# Minibinder mutants against VirB7

The target is the type IV secretion system putative lipoprotein VirB7 from Sphingobacterium.

Target sequence: MKKSIFFLLVALALASCQSKEGKIFSFVEDFNNSEIVNPLIKQSKAYYINKREANIDFIFNAEDSVITNDILKKSFSSILGQVINAHPDLNTLVNDGVIFNLRIFNQFGTKVIESPLNKDNIKDLNVF

Starting binder: MVAEALEKLRRDRRYARMLYESPQAASFFFNMLLDAAKGDGENYSPEAIRRFRRKLERIMREAA

This is the structural model for those sequences.
Amino acid sequence: MKKSIFFLLVALALASCQSKEGKIFSFVEDFNNSEIVNPLIKQSKAYYINKREANIDFIFNAEDSVITNDILKKSFSSILGQVINAHPDLNTLVNDGVIFNLRIFNQFGTKVIESPLNKDNIKDLNVF
Amino acid sequence: MVAEALEKLRRDRRYARMLYESPQAASFFFNMLLDAAKGDGENYSPEAIRRFRRKLERIMREAA
Repeated sequence: MKKSIFFLLVALALASCQSKEGKIFSFVEDFNNSEIVNPLIKQSKAYYINKREANIDFIFNAEDSVITNDILKKSFSSILGQVINAHPDLNTLVNDGVIFNLRIFNQFGTKVIESPLNKDNIKDLNVF
Repeated sequence: MVAEALEKLRRDRRYARMLYESPQAASFFFNMLLDAAKGDGENYSPEAIRRFRRKLERIMREAA
């Protein structure tokens, strides 16, 4: 009886311990299965790198005549705000020490921005 | 930057229609322009921001 209760308590403790790596995998899977609700974003994809690092790529569905590369470069905070609003657990993971490499591509597939999102800069980048 | 982007939007009716038909895209685009304008050192009062938003909405509606 007492040994059975001990095993149950150990099992509950183990079930409540999710590794940081497992949380990153879950985020990546959830992000990639989420529906893109902004028609300005043609495609987005997250992928796991290591136990403290993942990538998030965005390809914008916009013509150069209106959303220029310069606008994309200078509007990083708005893009980040969209991501955080859609995925609140991103903020939690970043504050836990995970680094997300945000990469922004224009409609021609050219990389316009690559920037780390980490605990040190997330507050400065999320001004909206 | 903002006046230039609005002028480009007037000339691209497909893009303006997309913004008119999608409130989330329109809101996102508006915030992108404001953020980019701040990066250029442009300061907007709350009244100027409201005027900018109304002008953007009118351009989108006229293109629809």

All structures and effects on binding here are computed, not measured.

## Mutant 1

The binder gets glutamate in place of Met18, glycine in place of Leu19, serine in place of Asp35 and glutamate in place of Asp40. On the target, Met18 touches Pro39, Leu19 grazes Leu40, Asp35 hydrogen-bonds to the Ser77 and Ser78 backbone, and Asp40 forms a salt bridge with Lys74.

Predicted binding is much weaker, with no reliable placement. Glycine may destabilize the second helix, though any of these mutations could contribute.

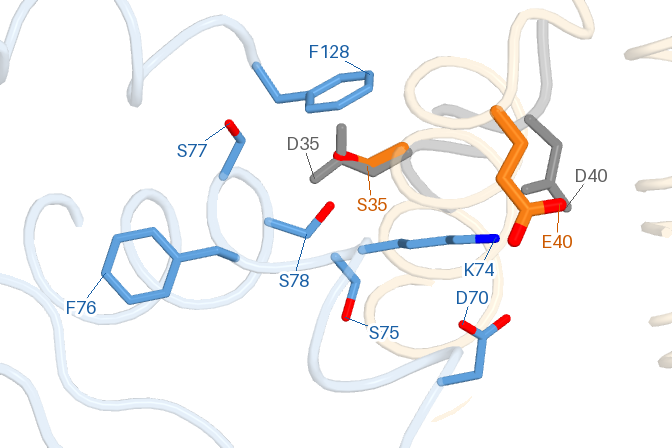
Ser35 and Glu40 overlaid on the incumbent's pose near target Lys74, Ser77 and Ser78, with old side chains gray, new ones orange and target residues blue. In every panel, a dashed line is a polar contact in that particular model; only those that persist from model to model count as bonds in the text.

## Mutant 2

This mutant has methionine in place of Leu9, asparagine in place of Asp12, glutamate in place of Gln24 and phenylalanine in place of Asn31. The originals lie by target Val66, Glu63, Val37 and Ser78, respectively.

Predicted affinity decreases sharply, and the docking is uncertain. Phenylalanine may be too bulky where Asn31 makes a backbone hydrogen bond.

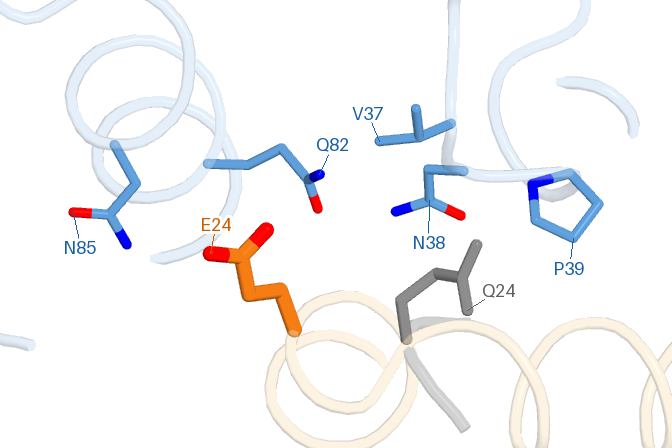
Glu24 overlaid near target Val37, Asn38 and Pro39.

## Mutant 3

The mutations are arginine in place of Asp12, aspartate in place of Gln24, serine in place of Ala25 and leucine in place of Asp35. The old residues neighbor target Glu63, Val37, Pro39 and the Ser77–Ser78 backbone, respectively.

It is a far poorer predicted binder, lacking a dependable pose. Leucine cannot reproduce aspartate's hydrogen bonds, which may outweigh any relief of repulsion from Glu63.

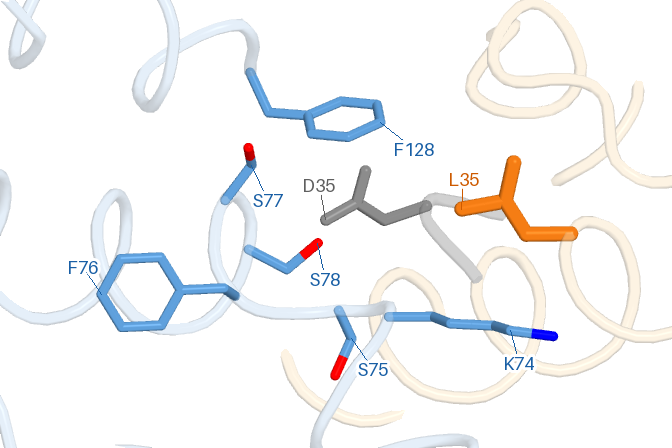
Leu35 overlaid near target Ser75, Ser77 and Ser78.

## Mutant 4

Here the binder has histidine in place of Lys8, valine in place of Phe28 and histidine in place of Asp35. Lys8 touches target Ser65, Phe28 sits among target Leu40, Ile41, Phe60 and Ile79, and Asp35 bonds to the target's backbone.

The set is predicted to be strongly deleterious, leaving the pose unresolved. Valine may underfill the hydrophobic patch.

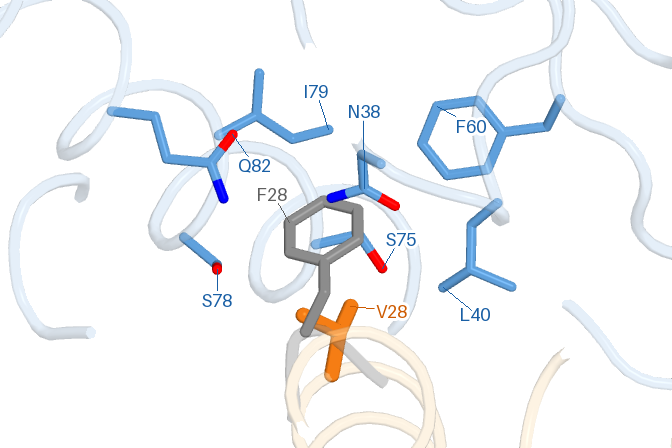
Val28 with target Leu40, Phe60 and Ile79.

## Mutant 5

The only mutation is leucine in place of Arg14, which has no steady contact with the target.

Predicted affinity is much lower, and no trustworthy complex emerges. The contacts do not explain this.

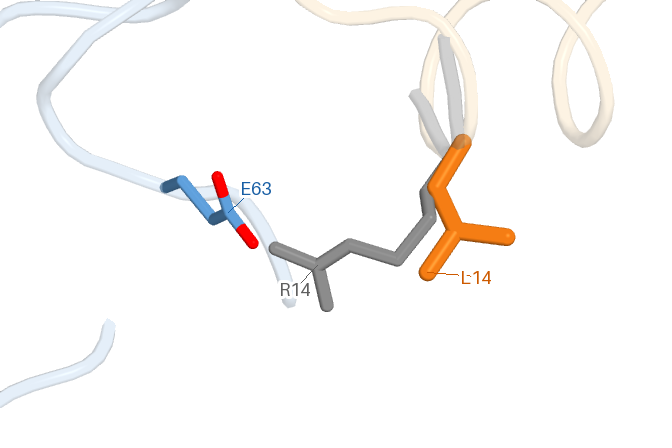
Leu14 overlaid near target Glu63.

## Mutant 6

This one carries threonine in place of Ala36, which rests against target Ile71 and Lys74.

Predicted binding is weaker, with placement uncertain. A branched side chain may crowd this spot.

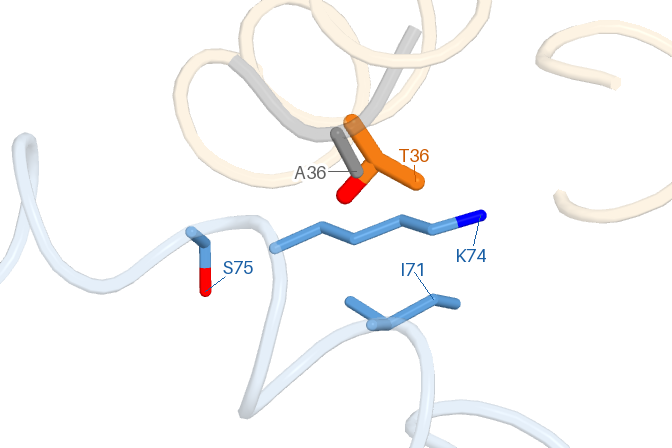
Thr36 with target Ile71, Lys74 and Ser75.

## Mutant 7

The binder takes glutamate in place of Asp12, lysine in place of Arg14, leucine in place of Phe29 and proline in place of Asp35. Asp12 is near target Glu63, Arg14 has no steady partner, Phe29 covers target Val66 and Ile67, and Asp35 bonds to the target's backbone.

Predicted affinity decreases steeply, without a credible pose. Proline probably distorts the third helix as well as removing hydrogen bonds.

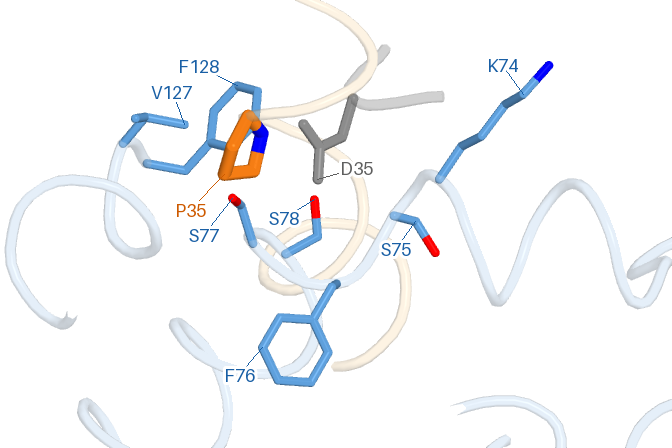
Pro35 overlaid near target Ser75, Ser77 and Ser78.

## Mutant 8

The single change is leucine in place of Phe28, whose ring touches target Leu40, Ile41, Phe60 and Ile79.

It is predicted to be strongly deleterious, and the docking is unreliable. In this background, the smaller side chain may provide too little hydrophobic contact.

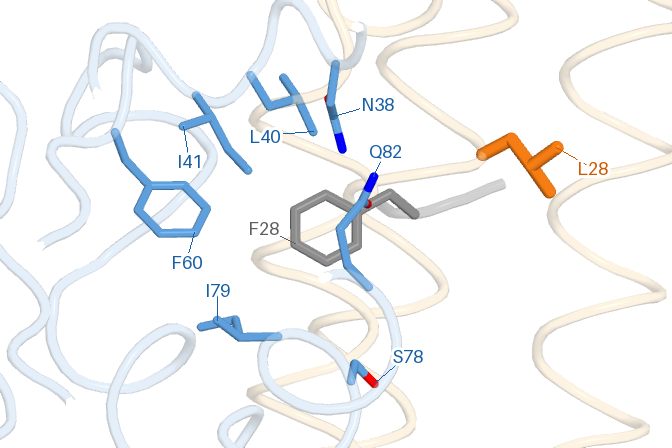
Leu28 overlaid near target Leu40, Phe60 and Ile79.

## Mutant 9

This mutant combines valine in place of Leu9, leucine in place of Phe29 and arginine in place of Met32. Leu9 and Phe29 touch target Val66, while Met32 meets target Phe60, Ile67 and Ser75.

Predicted binding is far weaker, with no settled pose. Arginine would put a charge against a largely nonpolar surface, a plausible cost.

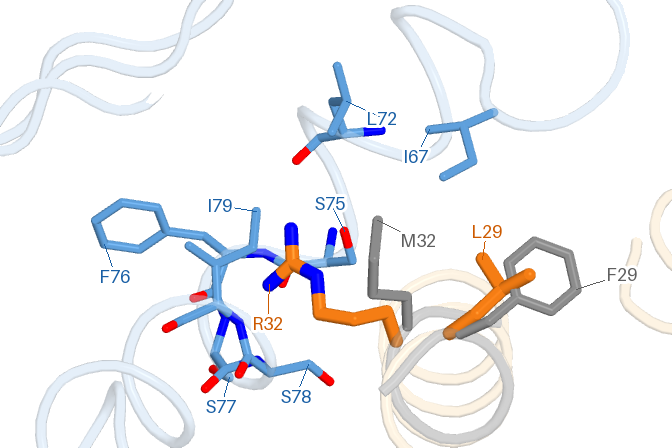
Arg32 and Leu29 overlaid near target Ile67, Ser75 and Ile79.

## Mutant 10

The mutations are asparagine in place of Ser22, leucine in place of Phe28, glutamate in place of Asp35 and glutamine in place of Gly39. On the target, Ser22 touches Pro39, Phe28 occupies the Phe60 patch and Asp35 bonds to the Ser77–Ser78 backbone. Gly39 has no steady contact.

Predicted binding is stronger, and this becomes the incumbent. Glu35 keeps the backbone hydrogen bonds and adds bonds to both serine side chains. Gln39 reaches target Lys74, and Leu28 retains target Leu40 and Phe60. Since Leu28 alone is predicted to be deleterious, its companions apparently compensate, perhaps through glutamate's longer reach.

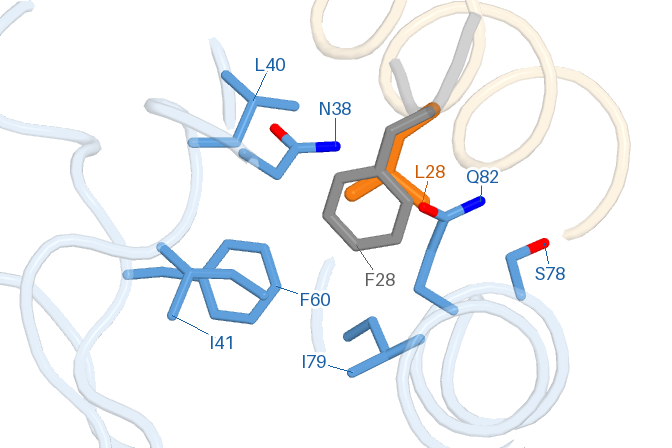
Leu28 with target Leu40, Phe60, Ser78 and Gln82.

## Mutant 11

The binder returns to serine in place of Asn22, a loop residue touching target Pro39.

Predicted affinity increases, making this the incumbent, with Leu28, Glu35 and Gln39 retained. Ser22 still touches Pro39, and Glu35 gains target Phe128. Serine may suit the loop better, but its own contacts do not show why.

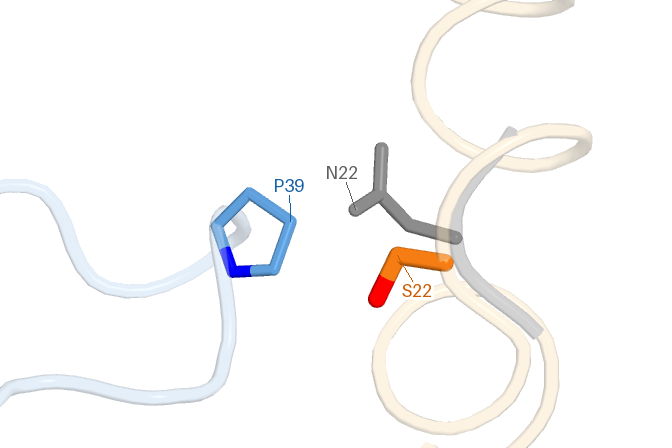
Ser22 beside target Pro39.

## Mutant 12

This mutant has glutamate in place of Leu28, which contacts target Leu40, Ser78 and Gln82.

Predicted affinity is far lower, and the pose is uncertain. Burying a carboxylate beside Leu40 is probably costly.

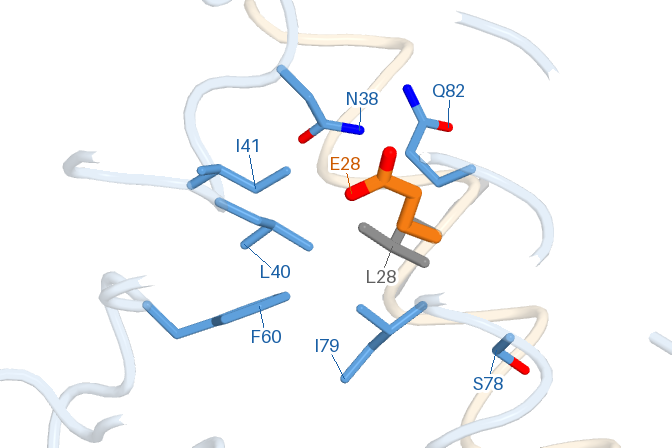
Glu28 overlaid near target Leu40, Phe60 and Gln82.

## Mutant 13

The binder gets isoleucine in place of Lys8, tyrosine in place of Phe29 and serine in place of Asn31. On the target, Lys8 touches Ser65, Phe29 covers Val66 and Ile67, and Asn31 makes a backbone hydrogen bond with Ser78.

It is a better predicted binder and becomes the incumbent. Ile8 adds target Val66, Tyr29 keeps the ring's contacts, and Ser31 adds a hydrogen bond to Ser78. Binder Ala25 and Leu34 also gain target Leu40 and Phe128, respectively. Added nonpolar and polar contacts may both help, but no mutation is isolated.

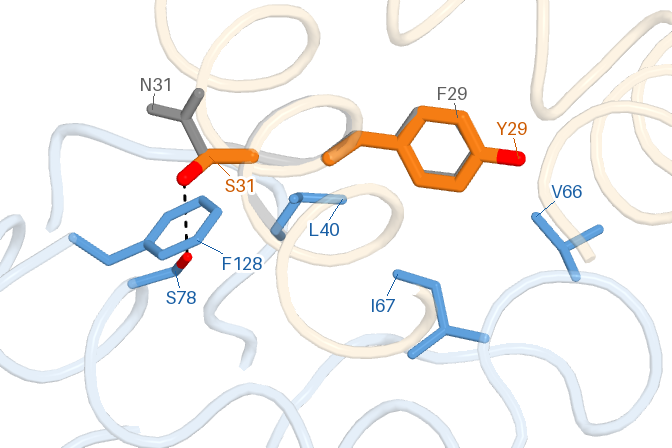
Tyr29 and Ser31 with target Val66, Ile67 and Ser78.

## Mutant 14

The mutations are histidine in place of Ile8, histidine in place of Tyr15, isoleucine in place of Tyr29 and tryptophan in place of Glu35. The first three originals touch target Val66, Tyr15 also bonds to the target's Asn61 backbone, and Glu35 bonds to target Ser77 and Ser78.

Predicted affinity decreases greatly, with no reliable docking. Disturbing both the Val66 patch and the serine site probably costs too much.

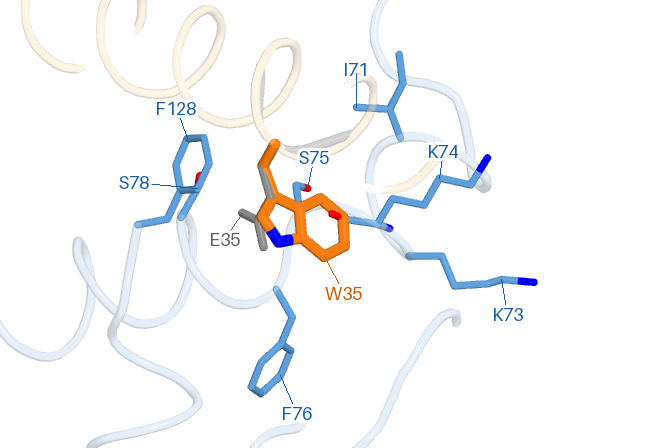
Trp35 overlaid near target Lys74, Ser75 and Ser78.

## Mutant 15

This one has leucine in place of Ile8, methionine in place of Leu19 and methionine in place of Gln24. On the target, Ile8 touches Ser65 and Val66, Leu19 brushes Leu40, and Gln24 makes a backbone hydrogen bond with Asn38.

The combination is predicted to be strongly deleterious, and placement is doubtful. Losing glutamine's polarity may matter, but the contacts offer no clear explanation.

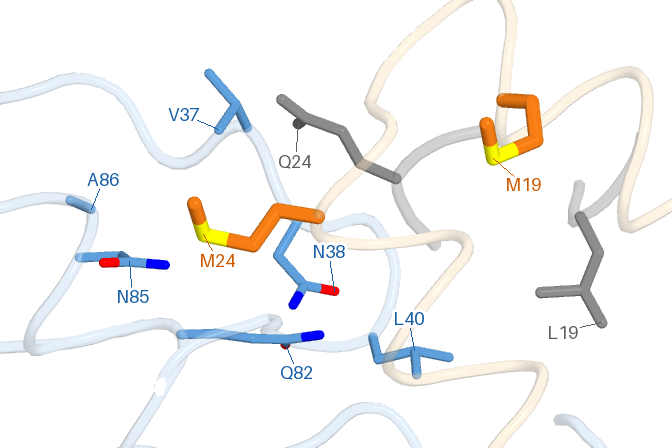
Met24 and Met19 with target Val37, Asn38 and Leu40.

## Mutant 16

The binder takes phenylalanine in place of Leu28, phenylalanine in place of Tyr29 and arginine in place of Lys38. The old residues touch target Leu40, Val66 and, marginally, Phe128, respectively.

Predicted binding is much weaker. Phe28 reaches target Phe60 and Ile79, Phe29 keeps its neighbors, and Arg38 has no steady contact. However, binder Gln24 and Ser31 lose their backbone hydrogen bonds with the target, and Ala25 loses Leu40. The larger ring at 28 may displace the helix in this background.

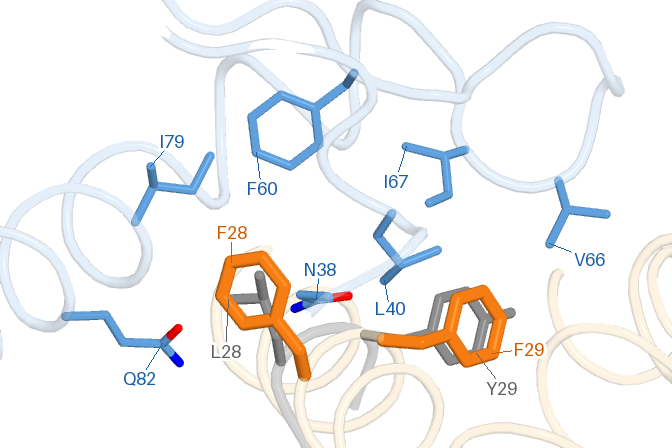
Phe28 and Phe29 with target Leu40, Phe60, Val66 and Ile67.

## Mutant 17

This mutant carries tryptophan in place of Leu19, valine in place of Leu34 and serine in place of Glu35. Leu19 grazes target Leu40, Leu34 touches target Phe128, and Glu35 bonds to target Ser77 and Ser78.

Predicted affinity is much lower. Trp19 contacts target Leu40 and Val66, and Tyr29 gains a bond to the Val66 backbone. Yet Val34 loses Phe128, Ser35 keeps only target Ser75, and Tyr15 loses its bond to target Asn61. Serine is probably too short to replace glutamate's hydrogen bonds.

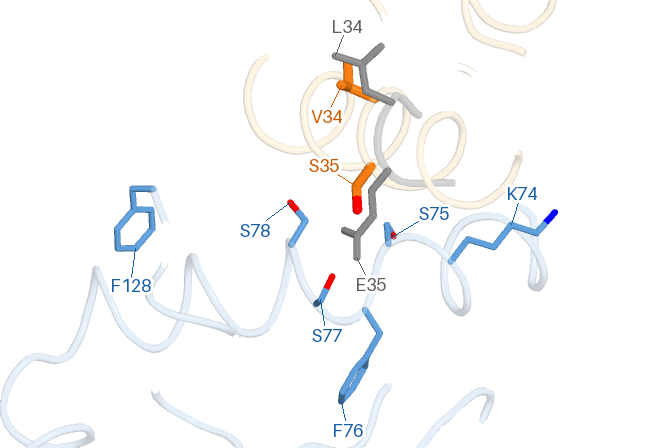
Ser35 and Val34 with target Ser75, Ser77, Ser78 and Phe128.

## Mutant 18

The mutations are isoleucine in place of Leu28, phenylalanine in place of Leu33 and alanine in place of Glu35. On the target, Leu28 touches Leu40, Leu33 skims Ile71, and Glu35 bonds to Ser77 and Ser78.

It is a much poorer predicted binder, without a dependable pose. Alanine's inability to make those hydrogen bonds is a likely contributor.

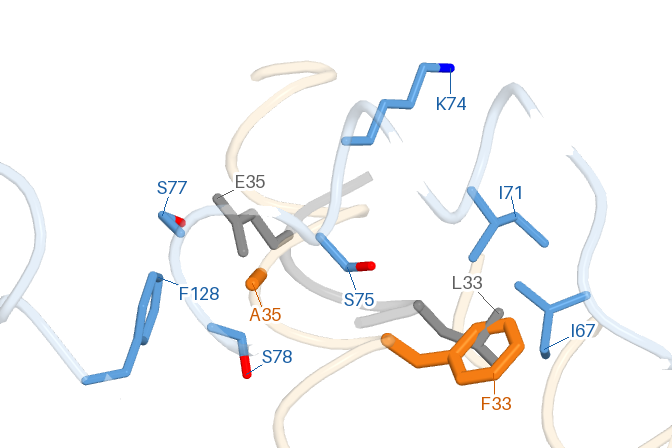
Ala35 and Phe33 with target Ile71, Ser77 and Ser78.

## Mutant 19

Here the binder has tryptophan in place of Ile8, methionine in place of Asp12, isoleucine in place of Ser31 and valine in place of Ala36. On the target, Ile8 and Asp12 touch Val66, Ser31 bonds to Ser78, and Ala36 meets Ile71 and Lys74.

Predicted binding is far weaker, and the docking is uncertain. Isoleucine removes a hydroxyl, and valine may crowd position 36, as threonine seems to.

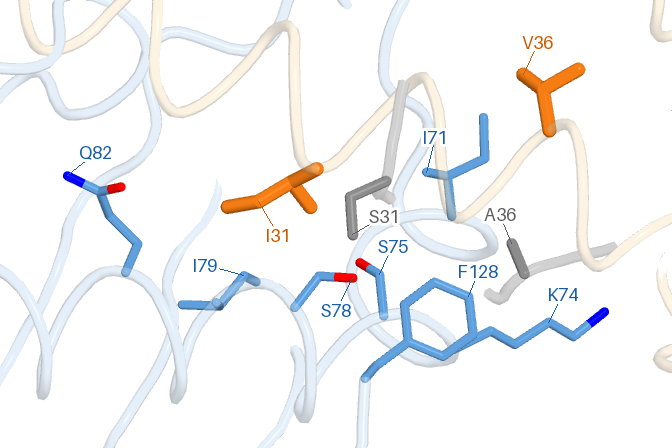
Ile31 and Val36 overlaid near target Ile71, Lys74 and Ser78.

## What the predictions favor

The best design is mutant 13, a far better predicted binder than the start, with a confidently modelled interface. It carries Ile8, Leu28, Tyr29, Ser31, Glu35 and Gln39.

Final binder: MVAEALEILRRDRRYARMLYESPQAASLYFSMLLEAAKQDGENYSPEAIRRFRRKLERIMREAA

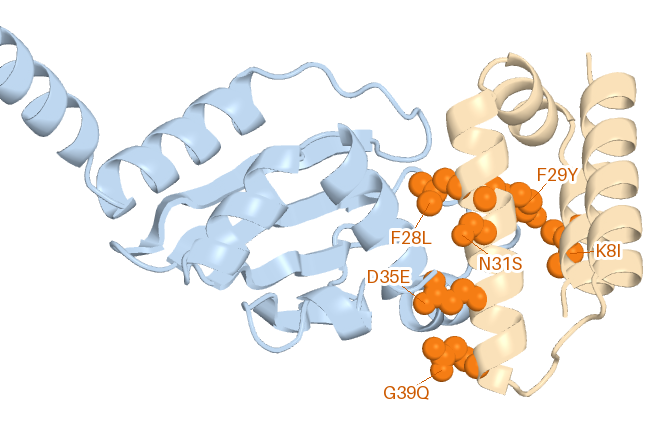
The final complex, with the target pale blue, the binder pale orange and side chains that differ from the start as orange spheres.

The predictions favor hydrophobic cover for the target's nonpolar surface: binder Ile8, Tyr15 and Tyr29 around Val66 and Ile67, Leu28 against Leu40, and Met32 against Phe60 and Ile79. Leucine at 28 depends on context, being favored only alongside Glu35 and Gln39.

Target Ser77 and Ser78 appear to want hydrogen-bond partners, supplied by a long acidic side chain at binder position 35 and a small hydroxyl at 31. Target Lys74 is met by binder Gln39 and a salt bridge from Asp40, beside a small alanine at 36.

The predictions disfavor charge at binder position 28, branching at 36 and replacing Arg14 with leucine. Arginine at 32, bulky hydrophobes at 31 and nonacidic residues at 35 also look unfavorable, though these appear only in combinations.